# Fitting a helical minibinder to a DUF5659 domain

A β-sheet offers a binder an awkward mixture of chemistry. On the DUF5659 domain-containing protein from Methanospirillum, the strands at this site displayed methionines and a tyrosine, while the surrounding loops carried both acids and bases. A 67-residue minibinder had to cover the nonpolar surface while accommodating those charges.

Target sequence: MNILKRKRTSKCTSGALVHEYTLSEPVDMSFIGLLGSFGSVEKKVMGDLVMFTFQKDEWFTLKGMSDDPIFYTTCQKSDSKAAEEFIDNLLTTYNNQQQEDGSGV

Starting binder: SISLREVFRRLFRFLLSDEDDVEEFRKYVSLFKRLARESKDDDPEVRKMLVLAERFIELYLERRRRQ

Predicted starting complex, target first:
Amino acid sequence: MNILKRKRTSKCTSGALVHEYTLSEPVDMSFIGLLGSFGSVEKKVMGDLVMFTFQKDEWFTLKGMSDDPIFYTTCQKSDSKAAEEFIDNLLTTYNNQQQEDGSGV
Amino acid sequence: SISLREVFRRLFRFLLSDEDDVEEFRKYVSLFKRLARESKDDDPEVRKMLVLAERFIELYLERRRRQ
Repeated sequence: MNILKRKRTSKCTSGALVHEYTLSEPVDMSFIGLLGSFGSVEKKVMGDLVMFTFQKDEWFTLKGMSDDPIFYTTCQKSDSKAAEEFIDNLLTTYNNQQQEDGSGV
Repeated sequence: SISLREVFRRLFRFLLSDEDDVEEFRKYVSLFKRLARESKDDDPEVRKMLVLAERFIELYLERRRRQ
């Protein structure tokens, strides 16, 4: 899972930054489960659709849907670098977990 | 052709993003309602999407009014 596109969607005068991330593959339940190890996740389930809100402390929010390659992040402008670093670490952790399924040989 | 679920996902994206294209949002609302009406009457997934879509519409329009 890699970032294909990152686009700012918030207004320039807003105190908060909202970014749209487009991923190389859809968000799955493994990704949503991984978020729970970094912070709190609220989920609303409708059949096979899961809408989620992730919150890390008071400075970072990530929202999206299962089986959708797009999620949205919210943070303050001063936290922009930390948000990018967190997302990179999150994706690295997710990718490493996906590779470890073959470790029994 | 665009599916009801895909239109629903696009409505949710309008709410999650800070996009202010209200005319485009209203077009997707109209499309969603039309496709939902053309769906099977007793589909519980369609009913749940209708309930959530009404909440998304209210929240989106409320946010636009504050701006």

Every structure and binding effect described here was computed, not measured. Each variant was made from, and compared with, the best design so far, called the reference.

## M49W

Met49, in the binder's third helix, grazed the target's Met46. M49W probably impaired binding. No reliable pose emerged, perhaps because the rigid indole did not fit where a flexible chain had. The starting design remained the reference.

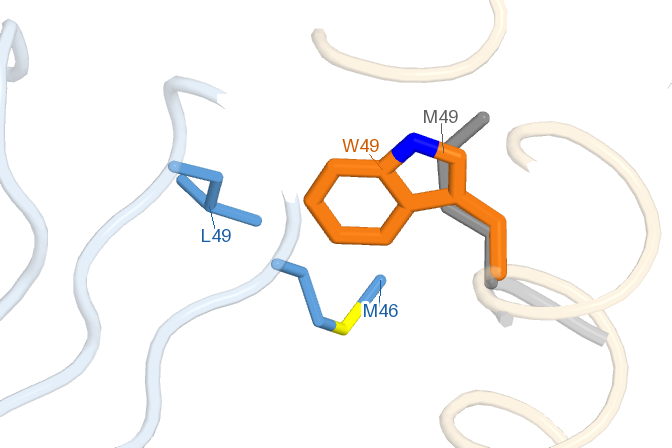
M49W overlaid on the earlier pose near Met46 and Leu49, with the old side chain gray, the new one orange and target residues blue. Here and below, any dashes link polar atoms that lie close in one sampled model; the text counts only contacts that most of the models share.

## L16A

Leu16, in the binder's first helix, lay against the target's Lys63 and Tyr72. Compared with the reference, L16A produced tighter predicted binding and was carried forward. Alanine still touched Tyr72, while binder Phe8 gained target Met65 and binder Phe12 gained target Lys63 and Gly64. The smaller side chain may have let the helix settle closer to the sheet.

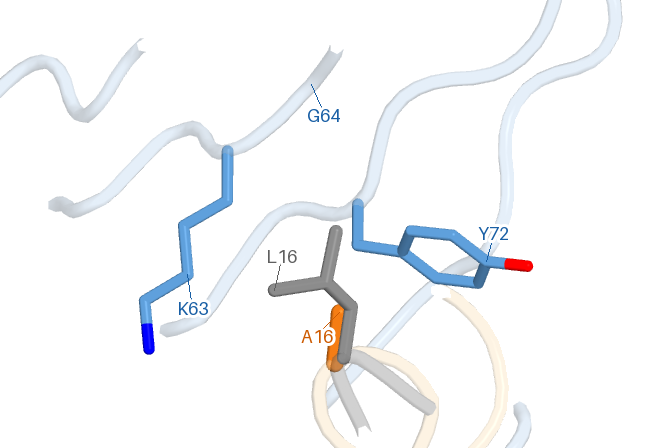
L16A beside target Lys63, Gly64 and Tyr72.

## S39T and L52Q

Binder Ser39, in a loop, had no lasting target contact; Leu52, in the third helix, rested on the target's Lys44 and Met46. The binder with S39T and L52Q was predicted to outbind the reference and replaced it. Thr39 stayed clear of the target, while Gln52 met target Met46 and Met51. Glutamine may suit this border by combining a nonpolar stem with a polar tip, although neither substitution was tested alone.

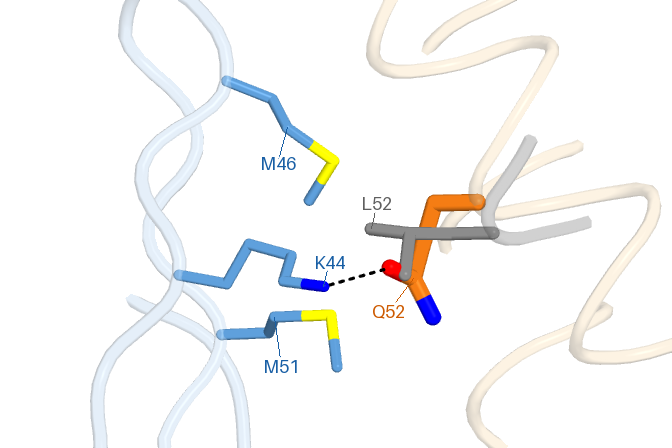
L52Q beside target Lys44, Met46 and Met51.

## E19S, E45Y and Q52K

Binder Glu19, in a loop, brushed target Thr9. In the third helix, Glu45 touched target Gly47, and Gln52 touched Met46 and Met51. E19S, E45Y and Q52K together probably weakened binding and were discarded.

Ser19 made no lasting contact, and Tyr45 added target Met46. Lys52 kept Met51 but brought a positive charge near target Lys44, and binder Phe8, Arg9 and Phe12 each lost some packing. Repulsion was one plausible cause.

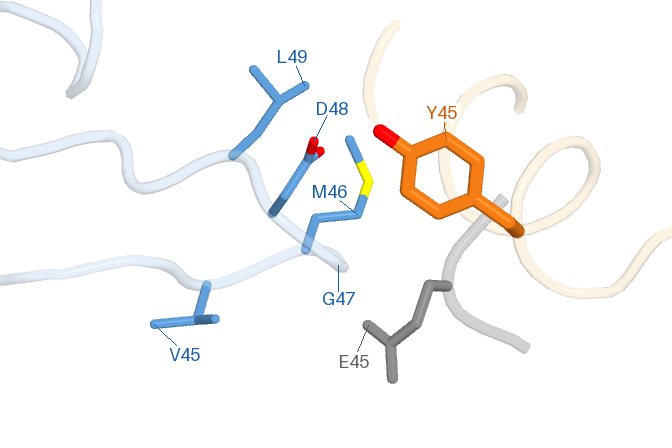
E45Y beside the target segment from Val45 to Leu49.

## K48Q

Lys48, in the binder's third helix, skimmed target Val45 and Met46. K48Q gave predicted binding roughly equivalent to the reference and was not adopted. Gln48 packed against Met46, but binder Arg5 lost its salt bridge to target Asp48, so gain and loss may have cancelled.

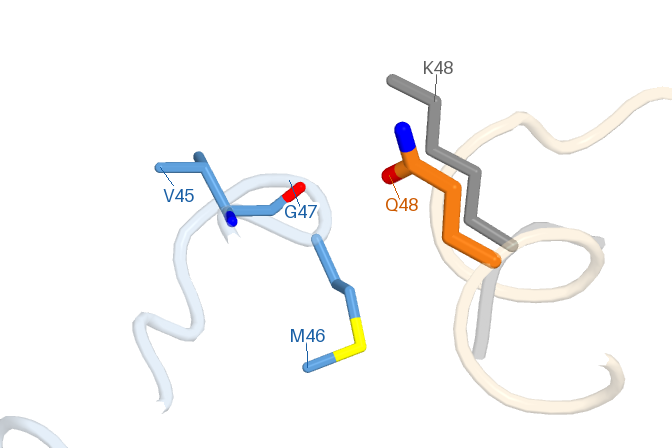
K48Q beside target Val45, Met46 and Gly47.

## R9T, E19D and E45R

Arg9, in the binder's first helix, lay on target Met65 and formed a salt bridge with Asp68. Binder Glu19 brushed target Thr9, and Glu45 touched Gly47. The binder with R9T, E19D and E45R underperformed the reference in the prediction and was set aside.

The short threonine scarcely reached Met65 or Asp68, Asp19 made no stable contact, and Arg45 stayed on Gly47. Binder Arg13 gained target Ile70, while Ser17 lost Thr9. No single substitution could be blamed.

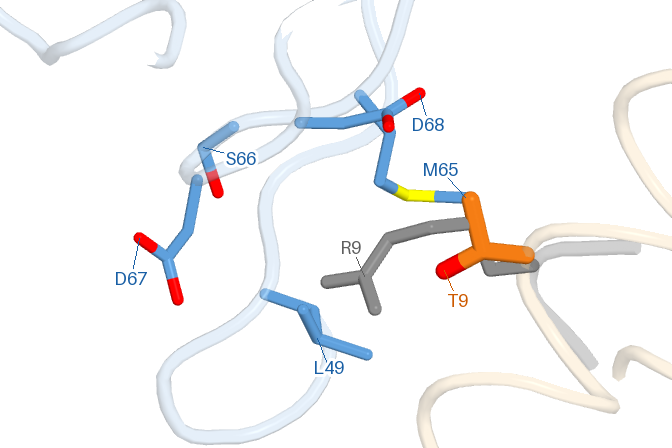
R9T beside target Leu49, Met65, Ser66, Asp67 and Asp68.

## F12H and D20N

Phe12, in the binder's first helix, covered target Met51, Lys63, Gly64 and Met65. Asp20, in the following loop, was paired with target Lys11. F12H with D20N probably impaired binding, and the reference stood.

His12 lost Lys63, and neutral Asn20 gave up the salt bridge, although binder Gln67 gained a hydrogen bond to Lys11. Either a more polar ring among methionines or the missing charge could have been costly.

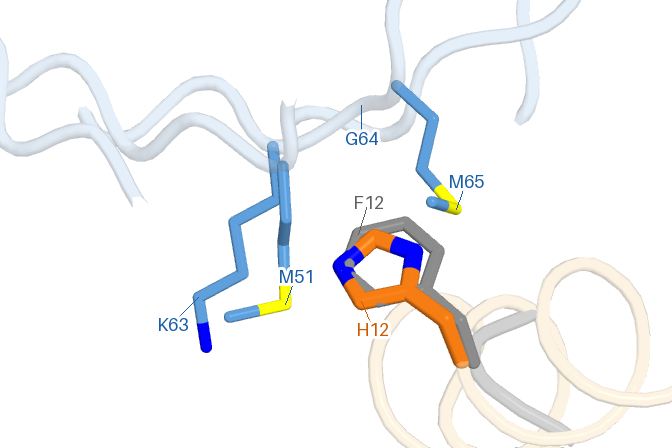
F12H beside target Met51, Lys63, Gly64 and Met65.

## E45Q, K48Q and F56L

Along the binder's third helix, Glu45 touched target Gly47, Lys48 skimmed Val45 and Met46, and Phe56 rested on Met51. Combined, E45Q, K48Q and F56L produced tighter modelled binding, and this variant became the reference.

Gln45 hydrogen-bonded to the target's Met46 backbone and to Asp48, a poor neighbor for glutamate. Gln48 packed on Met46, Leu56 kept Met51, and Gln52 gained target Lys44. Since K48Q alone had changed little, the benefit likely depended on one or both of the other substitutions.

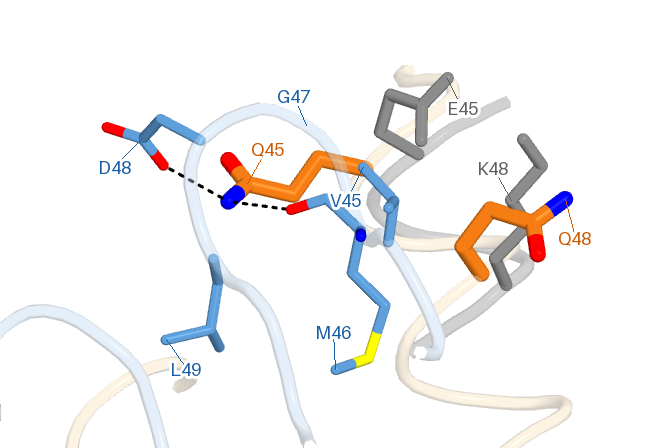
E45Q and K48Q beside the target segment from Val45 to Leu49.

## R13Y

Arg13, in the binder's first helix, formed a salt bridge with target Asp68 and lay across Ile70 and Tyr72. The binder with R13Y was predicted to fall far short of the reference and was rejected. It had no dependable pose. Tyrosine presumably could not replace a flexible stem and charged tip that served both kinds of surface.

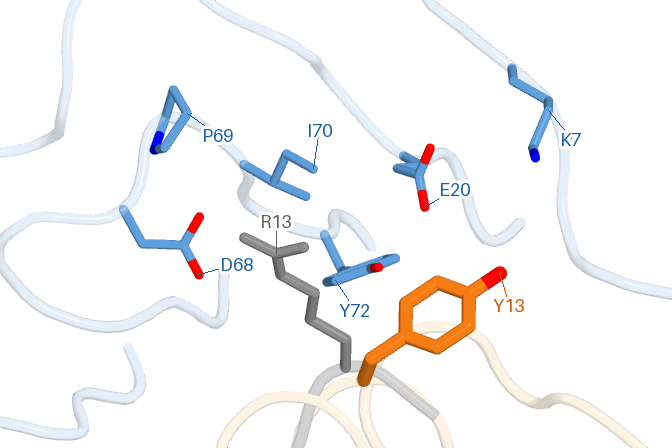
R13Y overlaid on the earlier pose, near target residues including Asp68, Ile70 and Tyr72.

## R9I

Binder Arg9 packed on target Met65, paired with Asp68 and hydrogen-bonded to the Ser66 backbone. R9I probably made little difference to binding, and arginine was retained. Ile9 only grazed Met65 and Asp68. The lost polar bonds were apparently dispensable, perhaps because Arg13 also engaged Asp68, so the earlier setback with R9T could not simply be attributed to losing them.

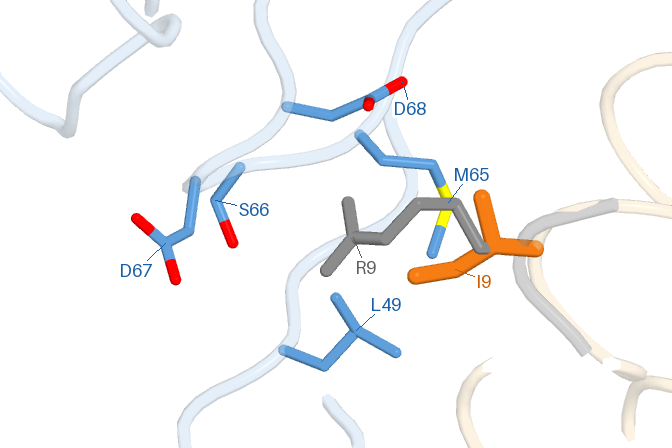
R9I beside target Leu49, Met65, Ser66, Asp67 and Asp68.

## F8L, A16L and S17G

In the binder's first helix, Phe8 contacted target Met46, Leu49, Met51 and Met65. Ala16 and Ser17 touched Tyr72, and Ser17 also made a backbone hydrogen bond to target Thr9. F8L, A16L and S17G produced much looser predicted binding and were discarded.

No credible pose was found. Restoring leucine reversed an earlier gain, but a smaller side chain at position 8 or a helix-weakening glycine could also have contributed.

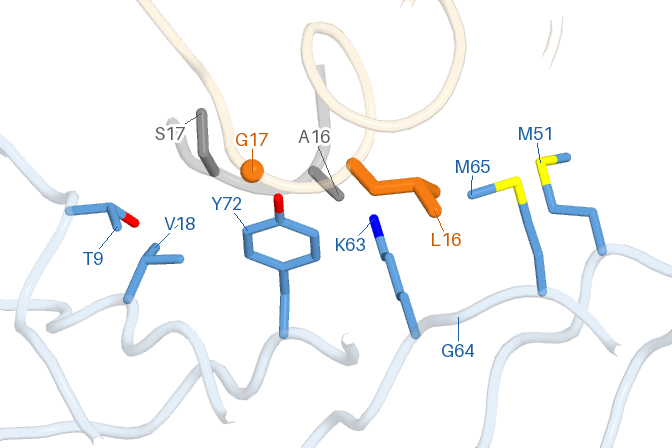
A16L and S17G near target residues including Thr9, Lys63 and Tyr72.

## L59E

Leu59, in the binder's third helix, had no persistent target contact. The binder with L59E about matched the reference in predicted binding and was not kept. Glu59 also stayed off the target, which may explain the tolerance, although binder Arg9 lost its hydrogen bond to target Ser66.

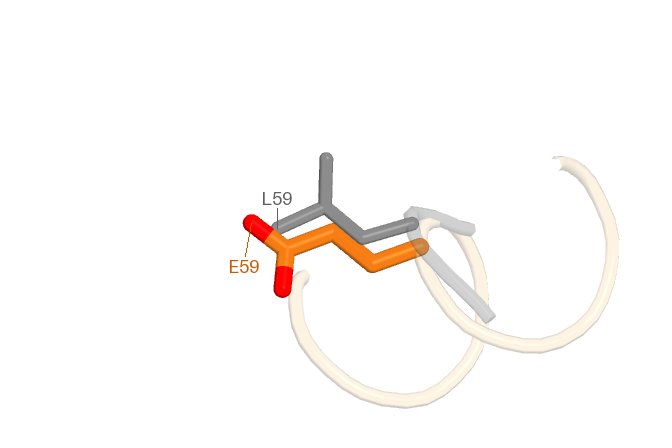
L59E, with no target residue close enough to be drawn.

## R13E, Q52Y and L56I

Binder Arg13 engaged target Asp68, Ile70 and Tyr72; Gln52 touched Lys44, Met46 and Met51; and Leu56 rested on Met51. R13E, Q52Y and L56I probably impaired binding severely and were rejected.

The complex could not be modelled with confidence. An acid facing target Asp68 was a likely culprit, consistent with R13Y, though the other substitutions were not separated from it.

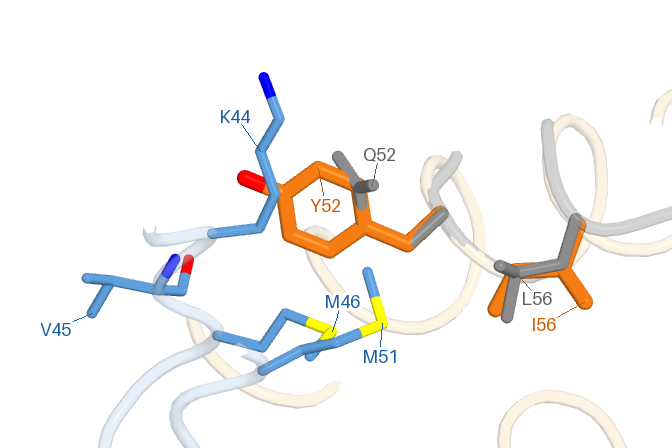
Q52Y and L56I overlaid on the earlier pose near target Lys44, Val45, Met46 and Met51.

## D20E, M49D and L56F

Binder Asp20 paired with target Lys11, Met49 lay on target Met46, and Leu56 on Met51. Against the reference, D20E, M49D and L56F gave far looser computed binding and were dropped.

Glu20 preserved the salt bridge, Asp49 touched Met46 and hydrogen-bonded to the target's Gly47 backbone, and Phe56 reached both methionines. Binder Phe8, however, lost target Met51 and Met65. A carboxylate against nonpolar surface, or the larger ring, may have disturbed that packing.

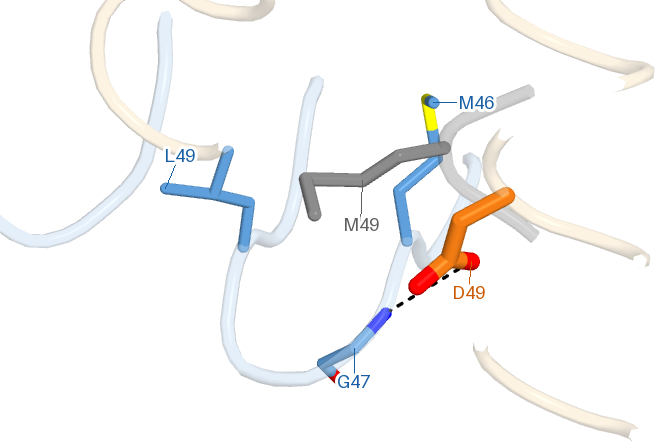
M49D beside target Met46, Gly47 and Leu49.

## E24K

Glu24, in the binder's second helix, made no sustained contact with the target. The binder with E24K was predicted to outbind the reference and took its place. Lys24 made none either, and binder Phe8 lost target Leu49, so the contacts did not explain the gain.

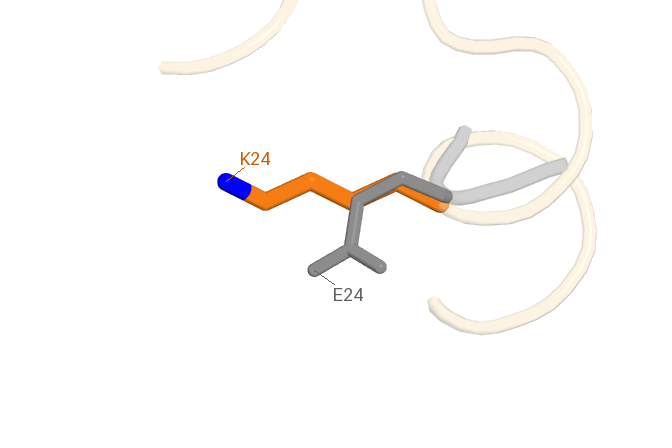
E24K, with no target residue close enough to be drawn.

## F25L, D41P and L59E

Binder Phe25 in the second helix, Asp41 in a loop and Leu59 in the third helix all lacked stable target contacts. F25L, D41P and L59E probably left binding about unchanged and were not adopted.

The new residues also stayed off the target. Binder Met49 gained target Leu49, but Gln45 lost its hydrogen bonds, Ala16 lost target Lys63, and binder Arg63 approached that like-charged lysine. These shifts had little apparent net effect.

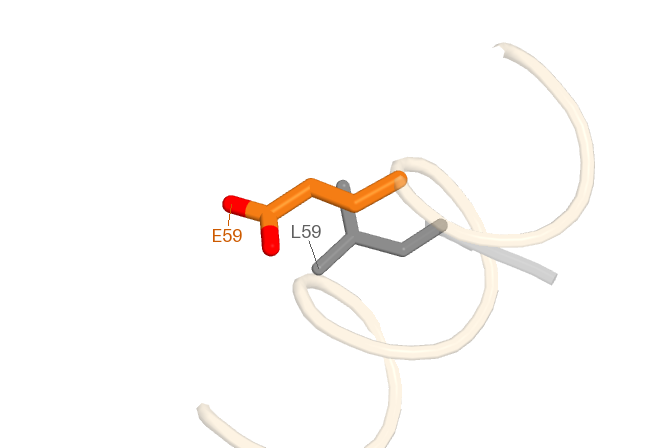
L59E, with no target residue near enough to be shown.

## What the site asked of a binder

The best design carried L16A, E24K, S39T, E45Q, K48Q, L52Q and F56L. Its interface was modelled with confidence, and its predicted binding was far better than that of the starting design.

Final binder: SISLREVFRRLFRFLASDEDDVEKFRKYVSLFKRLARETKDDDPQVRQMLVQAERLIELYLERRRRQ

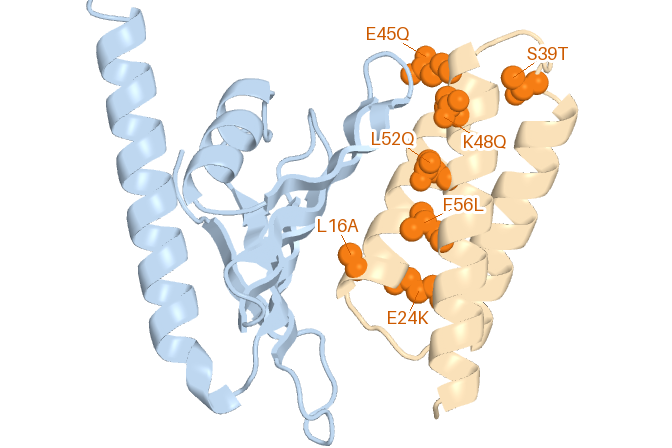
The final complex, with the target pale blue, the binder pale orange and side chains that differ from the start as orange spheres.

The predictions favored a first helix with Phe8 and Phe12 on the target's methionines, a small residue at position 16 beside target Tyr72, and Arg13 spanning target Asp68, Ile70 and Tyr72. Binder Arg9 was more negotiable. At the margins, the favored design paired Arg5 with target Asp48 and Asp20 with target Lys11, and placed Ser17 against target Thr9.

In the third helix, the predictions favored neutral side chains around target Met46: glutamines at positions 45, 48 and 52, with methionine at 49, though much of this evidence came from combined substitutions. They argued against leucine at 16, tyrosine at 13 and tryptophan at 49 and, less certainly, against an acid at 13 or 49, histidine at 12, or a positive charge at 52 beside target Lys44.